# Designing a minibinder for a Bradyrhizobium NUDIX domain-containing protein

Target sequence: MPDRHIALAVVLDTTGRYLFQRRDNIQGIVYPGRLSLFGGHREAGETYLACIARELQEEISYPVAPERFEFLTTLDECGEVVDGDIVRGHVFLVNGIPSDKIVVTEGSLTIVDPDALMRSLPHFARDLTPASGFGLRAFLERSGCTEAD

Starting binder: NDDDDEDARYLKLSIALTRHFVRQRRAESERTGDKSARAAELLDRIEALLKQEPSEEVIAEIAKLLRELLAA

Backbone model:
Amino acid sequence: MPDRHIALAVVLDTTGRYLFQRRDNIQGIVYPGRLSLFGGHREAGETYLACIARELQEEISYPVAPERFEFLTTLDECGEVVDGDIVRGHVFLVNGIPSDKIVVTEGSLTIVDPDALMRSLPHFARDLTPASGFGLRAFLERSGCTEAD
Amino acid sequence: NDDDDEDARYLKLSIALTRHFVRQRRAESERTGDKSARAAELLDRIEALLKQEPSEEVIAEIAKLLRELLAA
């Protein structure tokens, strides 16, 4: 079976809120109405870094230089299969995105304050697509590594 | 069992979110000097639950304590 190659980004705005994409709620598509990280499929000859820079600019109408993305993890351990394809990819982090300067072109923008996110547990954790949840967890666990042990 | 992976993912994500939140709240408390005894007690109880085996029951209790902590 072929692999499916994607790039995803955990996107934080200038105040530390998360930016997510709400997927369209259309019958018959994968994960209708779920919450996801921004990103998309890698094209032929494209690196994952080039992919996320291209996809994010397309999706939020705001240019983000490739140098601003920090690698977080691969999706190899995620274990997600979509339409018979094994999901492969990279997850990146970018912060400092001015949420008042972006225009979302696919699905709709969902801006989540960390406190509001915590008040909605466990619903928030179930709302994310599997790859998006995997990617967000990688961020949360890496950001905590500044504490000893 | 691969069919249970979705349930394991949401539990793991919930735990990671909670740990991250507790660290951020304690760091904020130190930075601002706000030493609410009630907030500290709730955070201590959440941390104790984070040491238990992840389960729907543990997450439900954490969620209850988080809502108490965030009520304003």

All structures here are modelled, and every effect on binding is predicted from those models rather than measured.

## Helices 1 and 3 of the binder

Q: The starting design is the first incumbent, or best so far. How does a candidate with binder mutations R9I+H20V+L66F compare?

A: Predicted binding is weaker. On helix 1, I9 and V20 keep nonpolar contacts but give up hydrogen bonds to the target's C78 backbone and S143, respectively. On helix 3, F66 meets target M118 as leucine did. The lost bonds may explain the result.

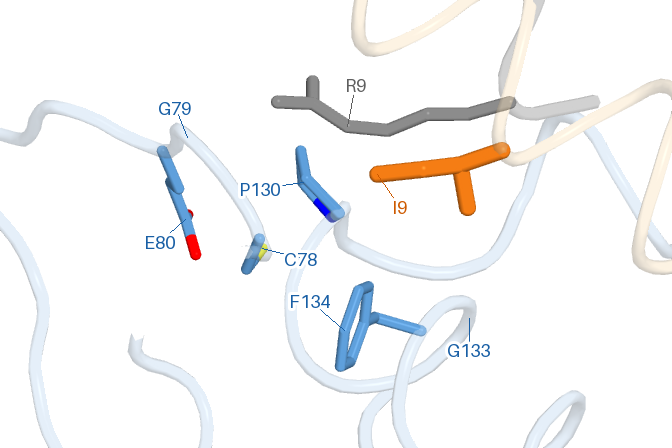
R9I near target C78, P130 and G133, with the old side chain gray, the new one orange and target residues blue. In every panel, a dashed line is a polar contact in that particular model; only those that persist from model to model count as bonds in the text.

Q: What does K12N+L17D+E56D do?

A: It brings a large predicted loss, and the binder cannot be placed reliably. Aspartate probably suits the nonpolar pocket around L17 (target L117, M118, F124 and L140) poorly. The mutations also remove K12 from beside target R137 and shorten E56, the salt-bridge partner of target R126.

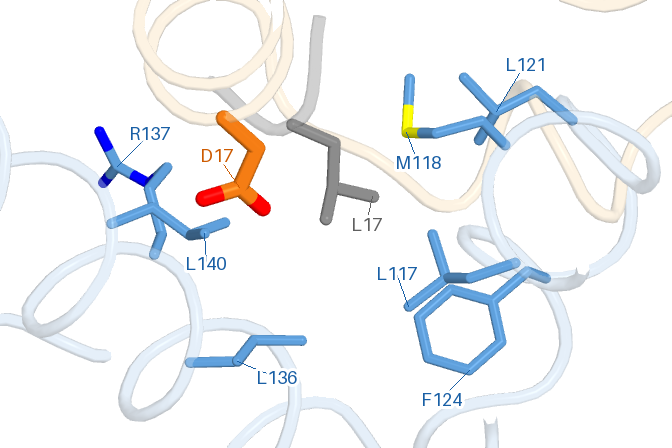
L17D laid onto the earlier pose, near target L117, M118, F124 and L140.

Q: How does E6I+Y10H+L50A fare?

A: Predicted binding is about the same, so the incumbent stays. I6 cannot keep the salt bridge to target R34. H10 still lies against target A125 and R126, but loses P122 and the hydrogen bond to R126. Position 50, on helix 2, is outside the interface. The lost contacts appear dispensable here.

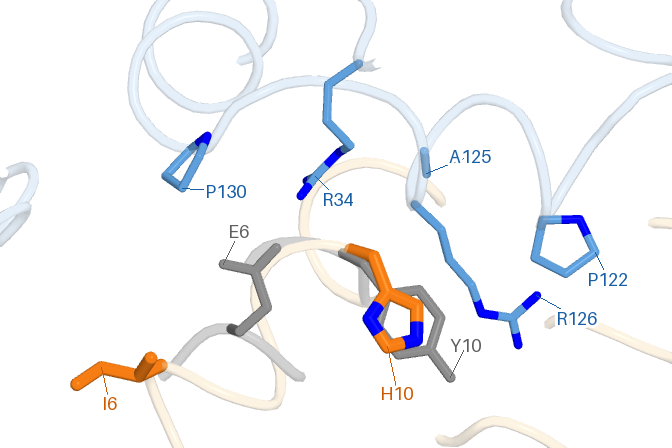
Y10H and E6I with target R34, P122, A125 and R126.

Q: What if Y10H comes in the pair Y10H+L17A?

A: The calculation favors this candidate, which becomes the incumbent. H10 again meets target A125 and R126. A17 keeps target M118 and F124 but leaves L117 and L140, while binder A16 trades L140 for E141. A smaller side chain may let the helix settle better, though the contacts do not clearly explain the gain.

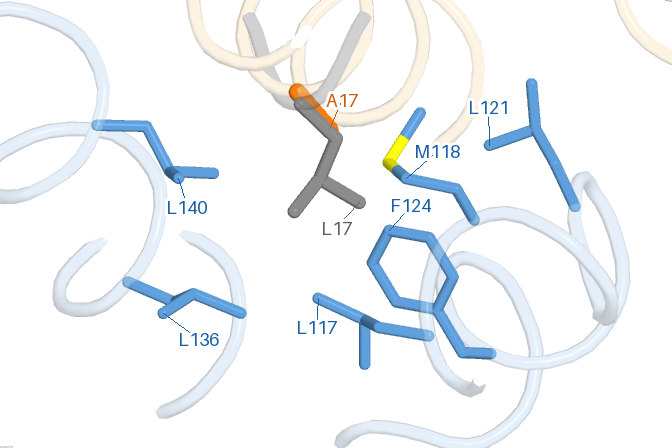
L17A among target L117, M118, F124 and L140.

## Along helix 1

Q: What follows from R9L+H20V?

A: A predicted loss follows. L9 stays against target P130 but cannot hydrogen-bond to the C78 backbone. V20 keeps target L140, although binder R23 loses its hydrogen bond to that residue's backbone. Again, losing polar contacts may be the cost.

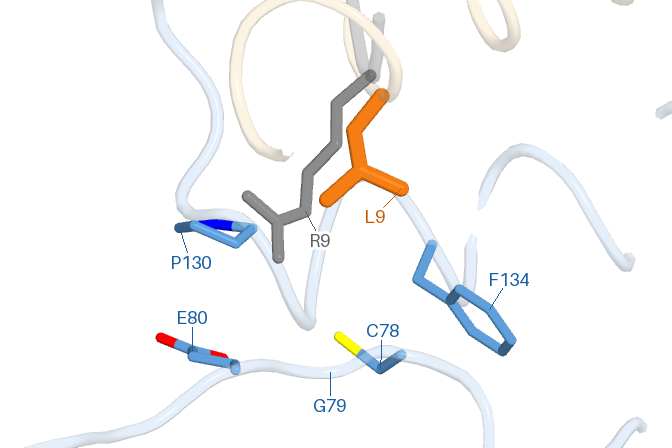
R9L near target C78 and P130.

Q: How does R9K+A16G+F21M compare?

A: Predicted binding is much weaker. The binder adopts a different pose, without the contacts of R9 with target C78 and P130, A16 with R137 and E141, or F21 with M118. Glycine may destabilize the helix, but its effect cannot be separated from the others.

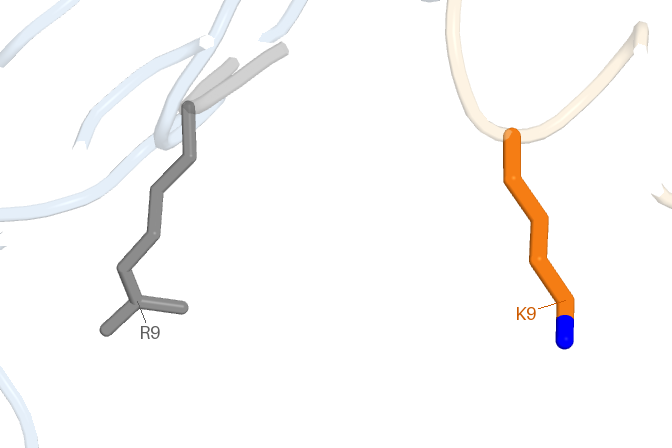
R9K, with the old binder laid onto the new pose and no target residue close enough to draw.

## The binder's face toward target M118 and L140

Q: What is the outcome of D3E+L66D+R67K?

A: It is strongly disfavored by the calculation. D66 gains a salt bridge to target R119, but puts a charge against nonpolar M118, probably a poor exchange for leucine. K67 loses arginine's hydrogen bond to the target's L121 backbone, and E3 has no lasting contact. The pose shifts, breaking binder R25's salt bridge to target D115.

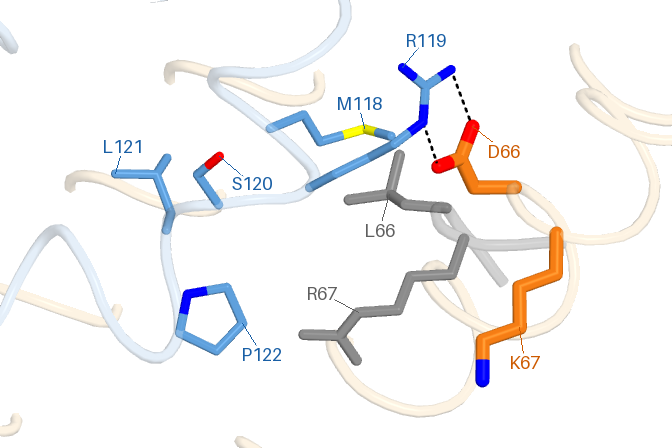
L66D and R67K beside target M118, R119 and L121.

Q: Where does H20T+R23T leave the design?

A: The predicted loss is large, and no dependable pose emerges. In the incumbent, H20 rests on target L140 and R23 hydrogen-bonds to its backbone. Threonine is shorter and less suited to helices, so it may support neither interaction.

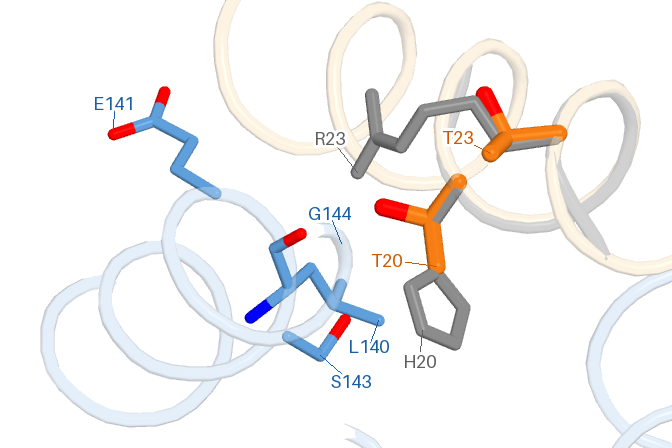
H20T and R23T laid onto the earlier pose, near target L140, S143 and G144.

Q: What happens with R31K+L70P?

A: Predicted binding weakens. Position 31 has no stable target contact either way, whereas P70 gives up leucine's packing against target D115, M118 and R119. Proline may disturb the end of helix 3, and binder R25's salt bridge to D115 also disappears.

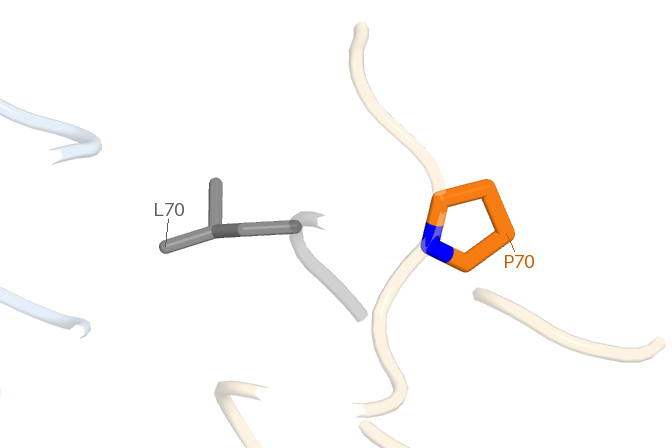
L70P, with the old binder laid onto the new pose and no target residue within drawing range.

## Around target L121 and the binder's ends

Q: How is E6Q+T18Y+A63L judged?

A: The calculation disfavors it. Binder T18 and A63 only graze target L121. Their larger replacements make fuller contact, Y18 with L121 and L63 with target R119, while neutral Q6 loses the salt bridge to target R34. Since that bridge seemed dispensable earlier, poorly fitting bulk is a plausible cause.

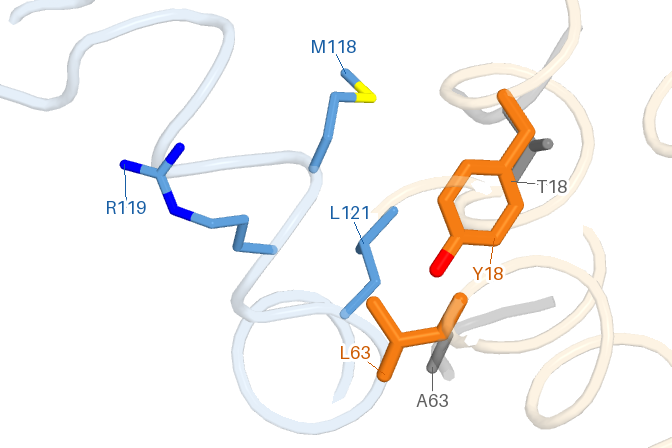
T18Y and A63L beside target M118, R119 and L121.

Q: And D5E+S14M+A63M?

A: Predicted binding is stronger, making this the new incumbent. S14 touched only target L121, whereas M14 covers L121, P122 and A125. From helix 3, M63 also lies against L121 and P122. E5 makes no lasting contact, and binder E56 loses its salt bridge to target R126. The flexible methionines probably cover this nonpolar patch well, though neither is tested alone.

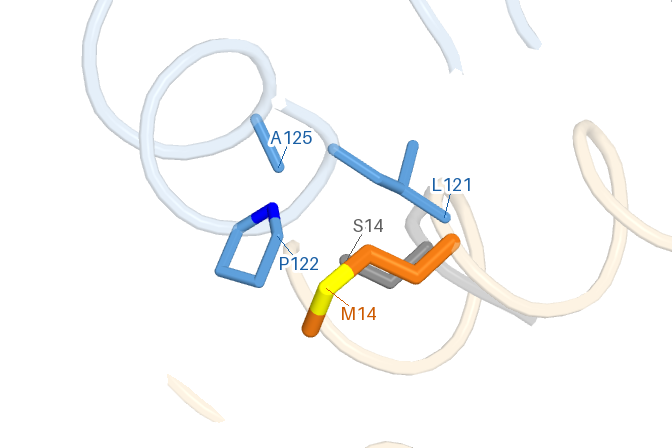
S14M next to target L121, P122 and A125.

Q: What comes of M14L+M63L+L70Q?

A: The result is a predicted loss. L14 retains only target L121 and L63 only P122, suggesting that branched leucine lacks methionine's reach. Q70 gains hydrogen bonds to the backbone of target D115 and R119, but binder R25 loses its salt bridge to D115.

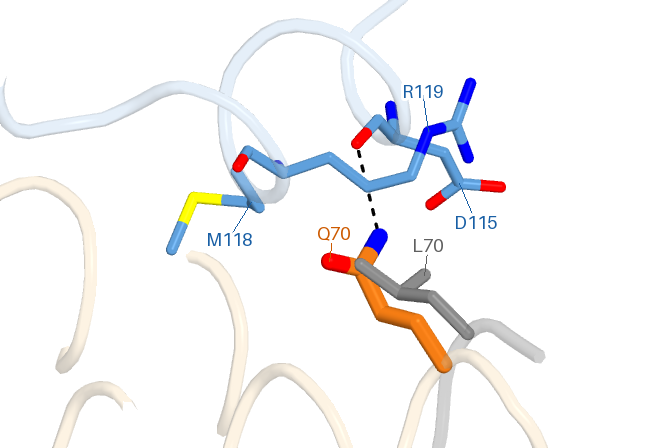
L70Q with target D115, M118 and R119.

Q: What effect does D3P+D7E have?

A: Predicted binding is essentially unchanged, and the incumbent remains. Both positions lie near the binder's N-terminus, without stable target contacts before or after, which probably explains their tolerance.

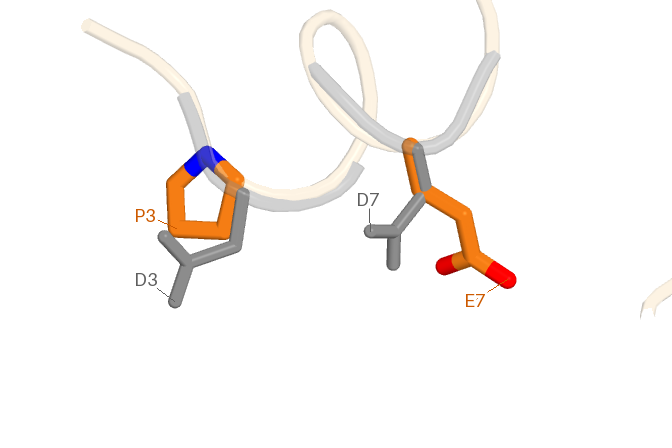
D7E and D3P, with no target residue near enough to draw.

Q: How does R25N+M63D do?

A: It is disfavored by the calculation. Short, neutral N25 loses the salt bridge to target D115. D63 keeps target P122 but leaves L121, and brings a charge to a nonpolar patch. Either mutation could account for the loss.

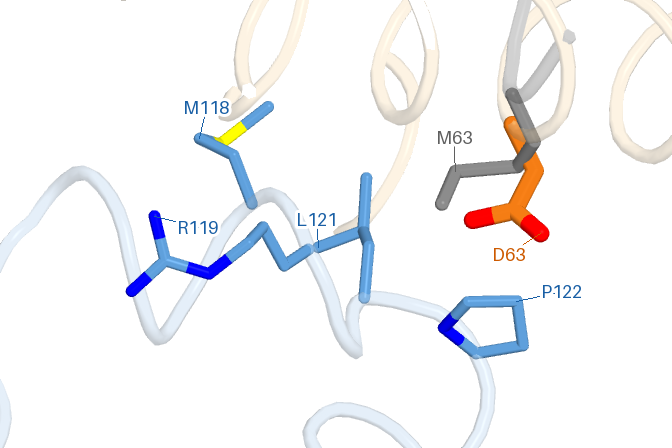
M63D near target L121 and P122.

## The middle of helix 1

Q: What does the calculation make of L13W+A16Y?

A: Predicted binding is far weaker. W13 keeps leucine's contacts with target A125, L136 and R137, adds L117, L121 and L140, and hydrogen-bonds to the G133 backbone. Y16 trades target L140 for C145, and binder R23 loses its hydrogen bond to L140. Despite the extra contacts, the rings may crowd a closely fitting surface.

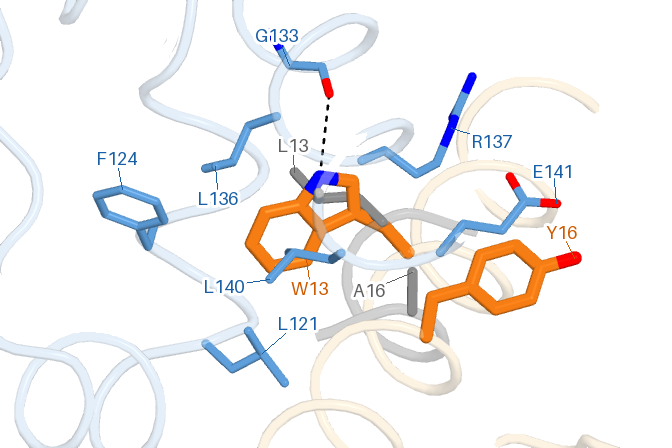
L13W and A16Y among target L121, G133, L136, R137, L140 and E141.

Q: What about D7E+T18V+K51A?

A: There is no clear predicted gain or loss, so the incumbent stands. Valine, similar in size to threonine, turns a glancing contact with target M118 into nonpolar packing. Binder positions 7 and 51 remain outside the interface.

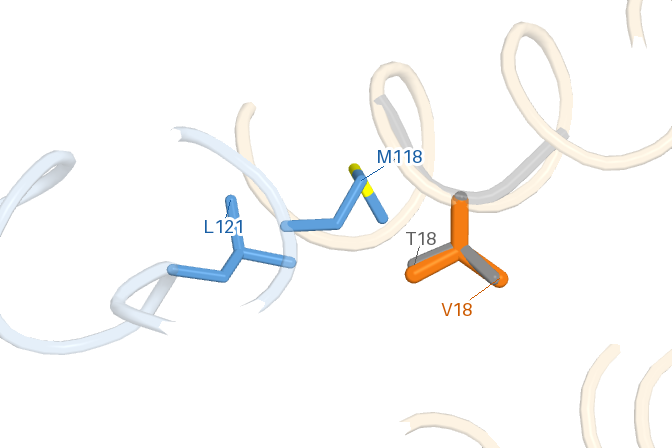
T18V beside target M118 and L121.

Q: How does H10V+A17Q+R23F turn out?

A: It gives a predicted loss. V10 keeps target A125 and R126. Q17 presses a polar amide against target L117, M118, L121 and L140, which alanine only brushes, and F23 loses the hydrogen bond to the L140 backbone. Both changes could hurt, and a new salt bridge from binder D7 to target R126 does not rescue the candidate.

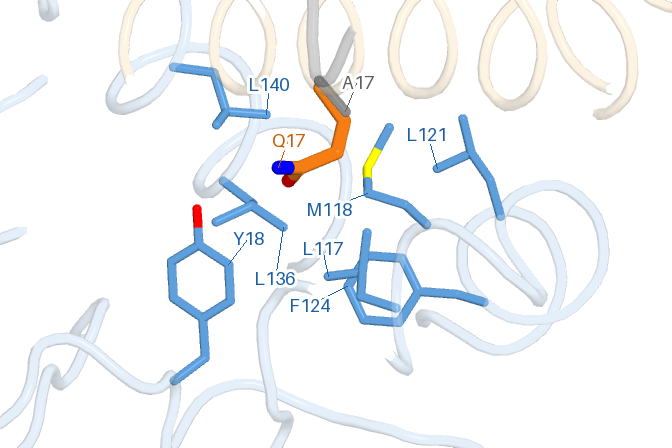
A17Q among target L117, M118, L121 and L140.

## What the target wants from a binder

The best design overall carries D5E+Y10H+S14M+L17A+A63M. Its predicted binding is stronger than the starting design's, and its interface is modelled with confidence.

Final binder: NDDDEEDARHLKLMIAATRHFVRQRRAESERTGDKSARAAELLDRIEALLKQEPSEEVIAEIMKLLRELLAA

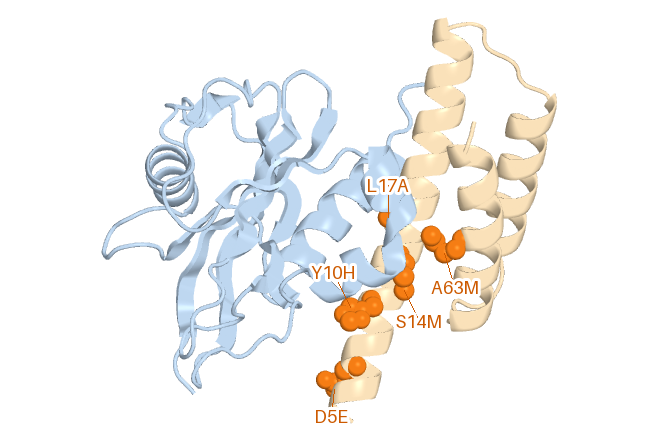
The final complex, with the target pale blue, the binder pale orange and side chains that differ from the start as orange spheres.

The predictions favor a closely fitted nonpolar center, though each mutation was tried alongside others, so individual preferences are inferences. Flexible methionines at binder positions 14 and 63 cover target L121 and P122. Binder F21, L66 and L70 gather around target M118, while L13 meets target A125, L136 and R137. Small alanines appear to suit binder positions 16 and 17.

Around this center, the predictions favor keeping binder H20 against target L140, R23 for its hydrogen bond to the L140 backbone, and R25 for its salt bridge to target D115. Histidine serves at binder position 10, against target A125 and R126. Candidates replacing binder R9 or R67 are disfavored, although neither holds a steady contact in the final model.

The predictions argue against large rings at binder positions 13 and 16 together, acidic side chains at 17, 63 or 66, glutamine at 17, and glycine at 16 or proline at 70. Additional contacts help little, it seems, unless their size and polarity suit the target surface.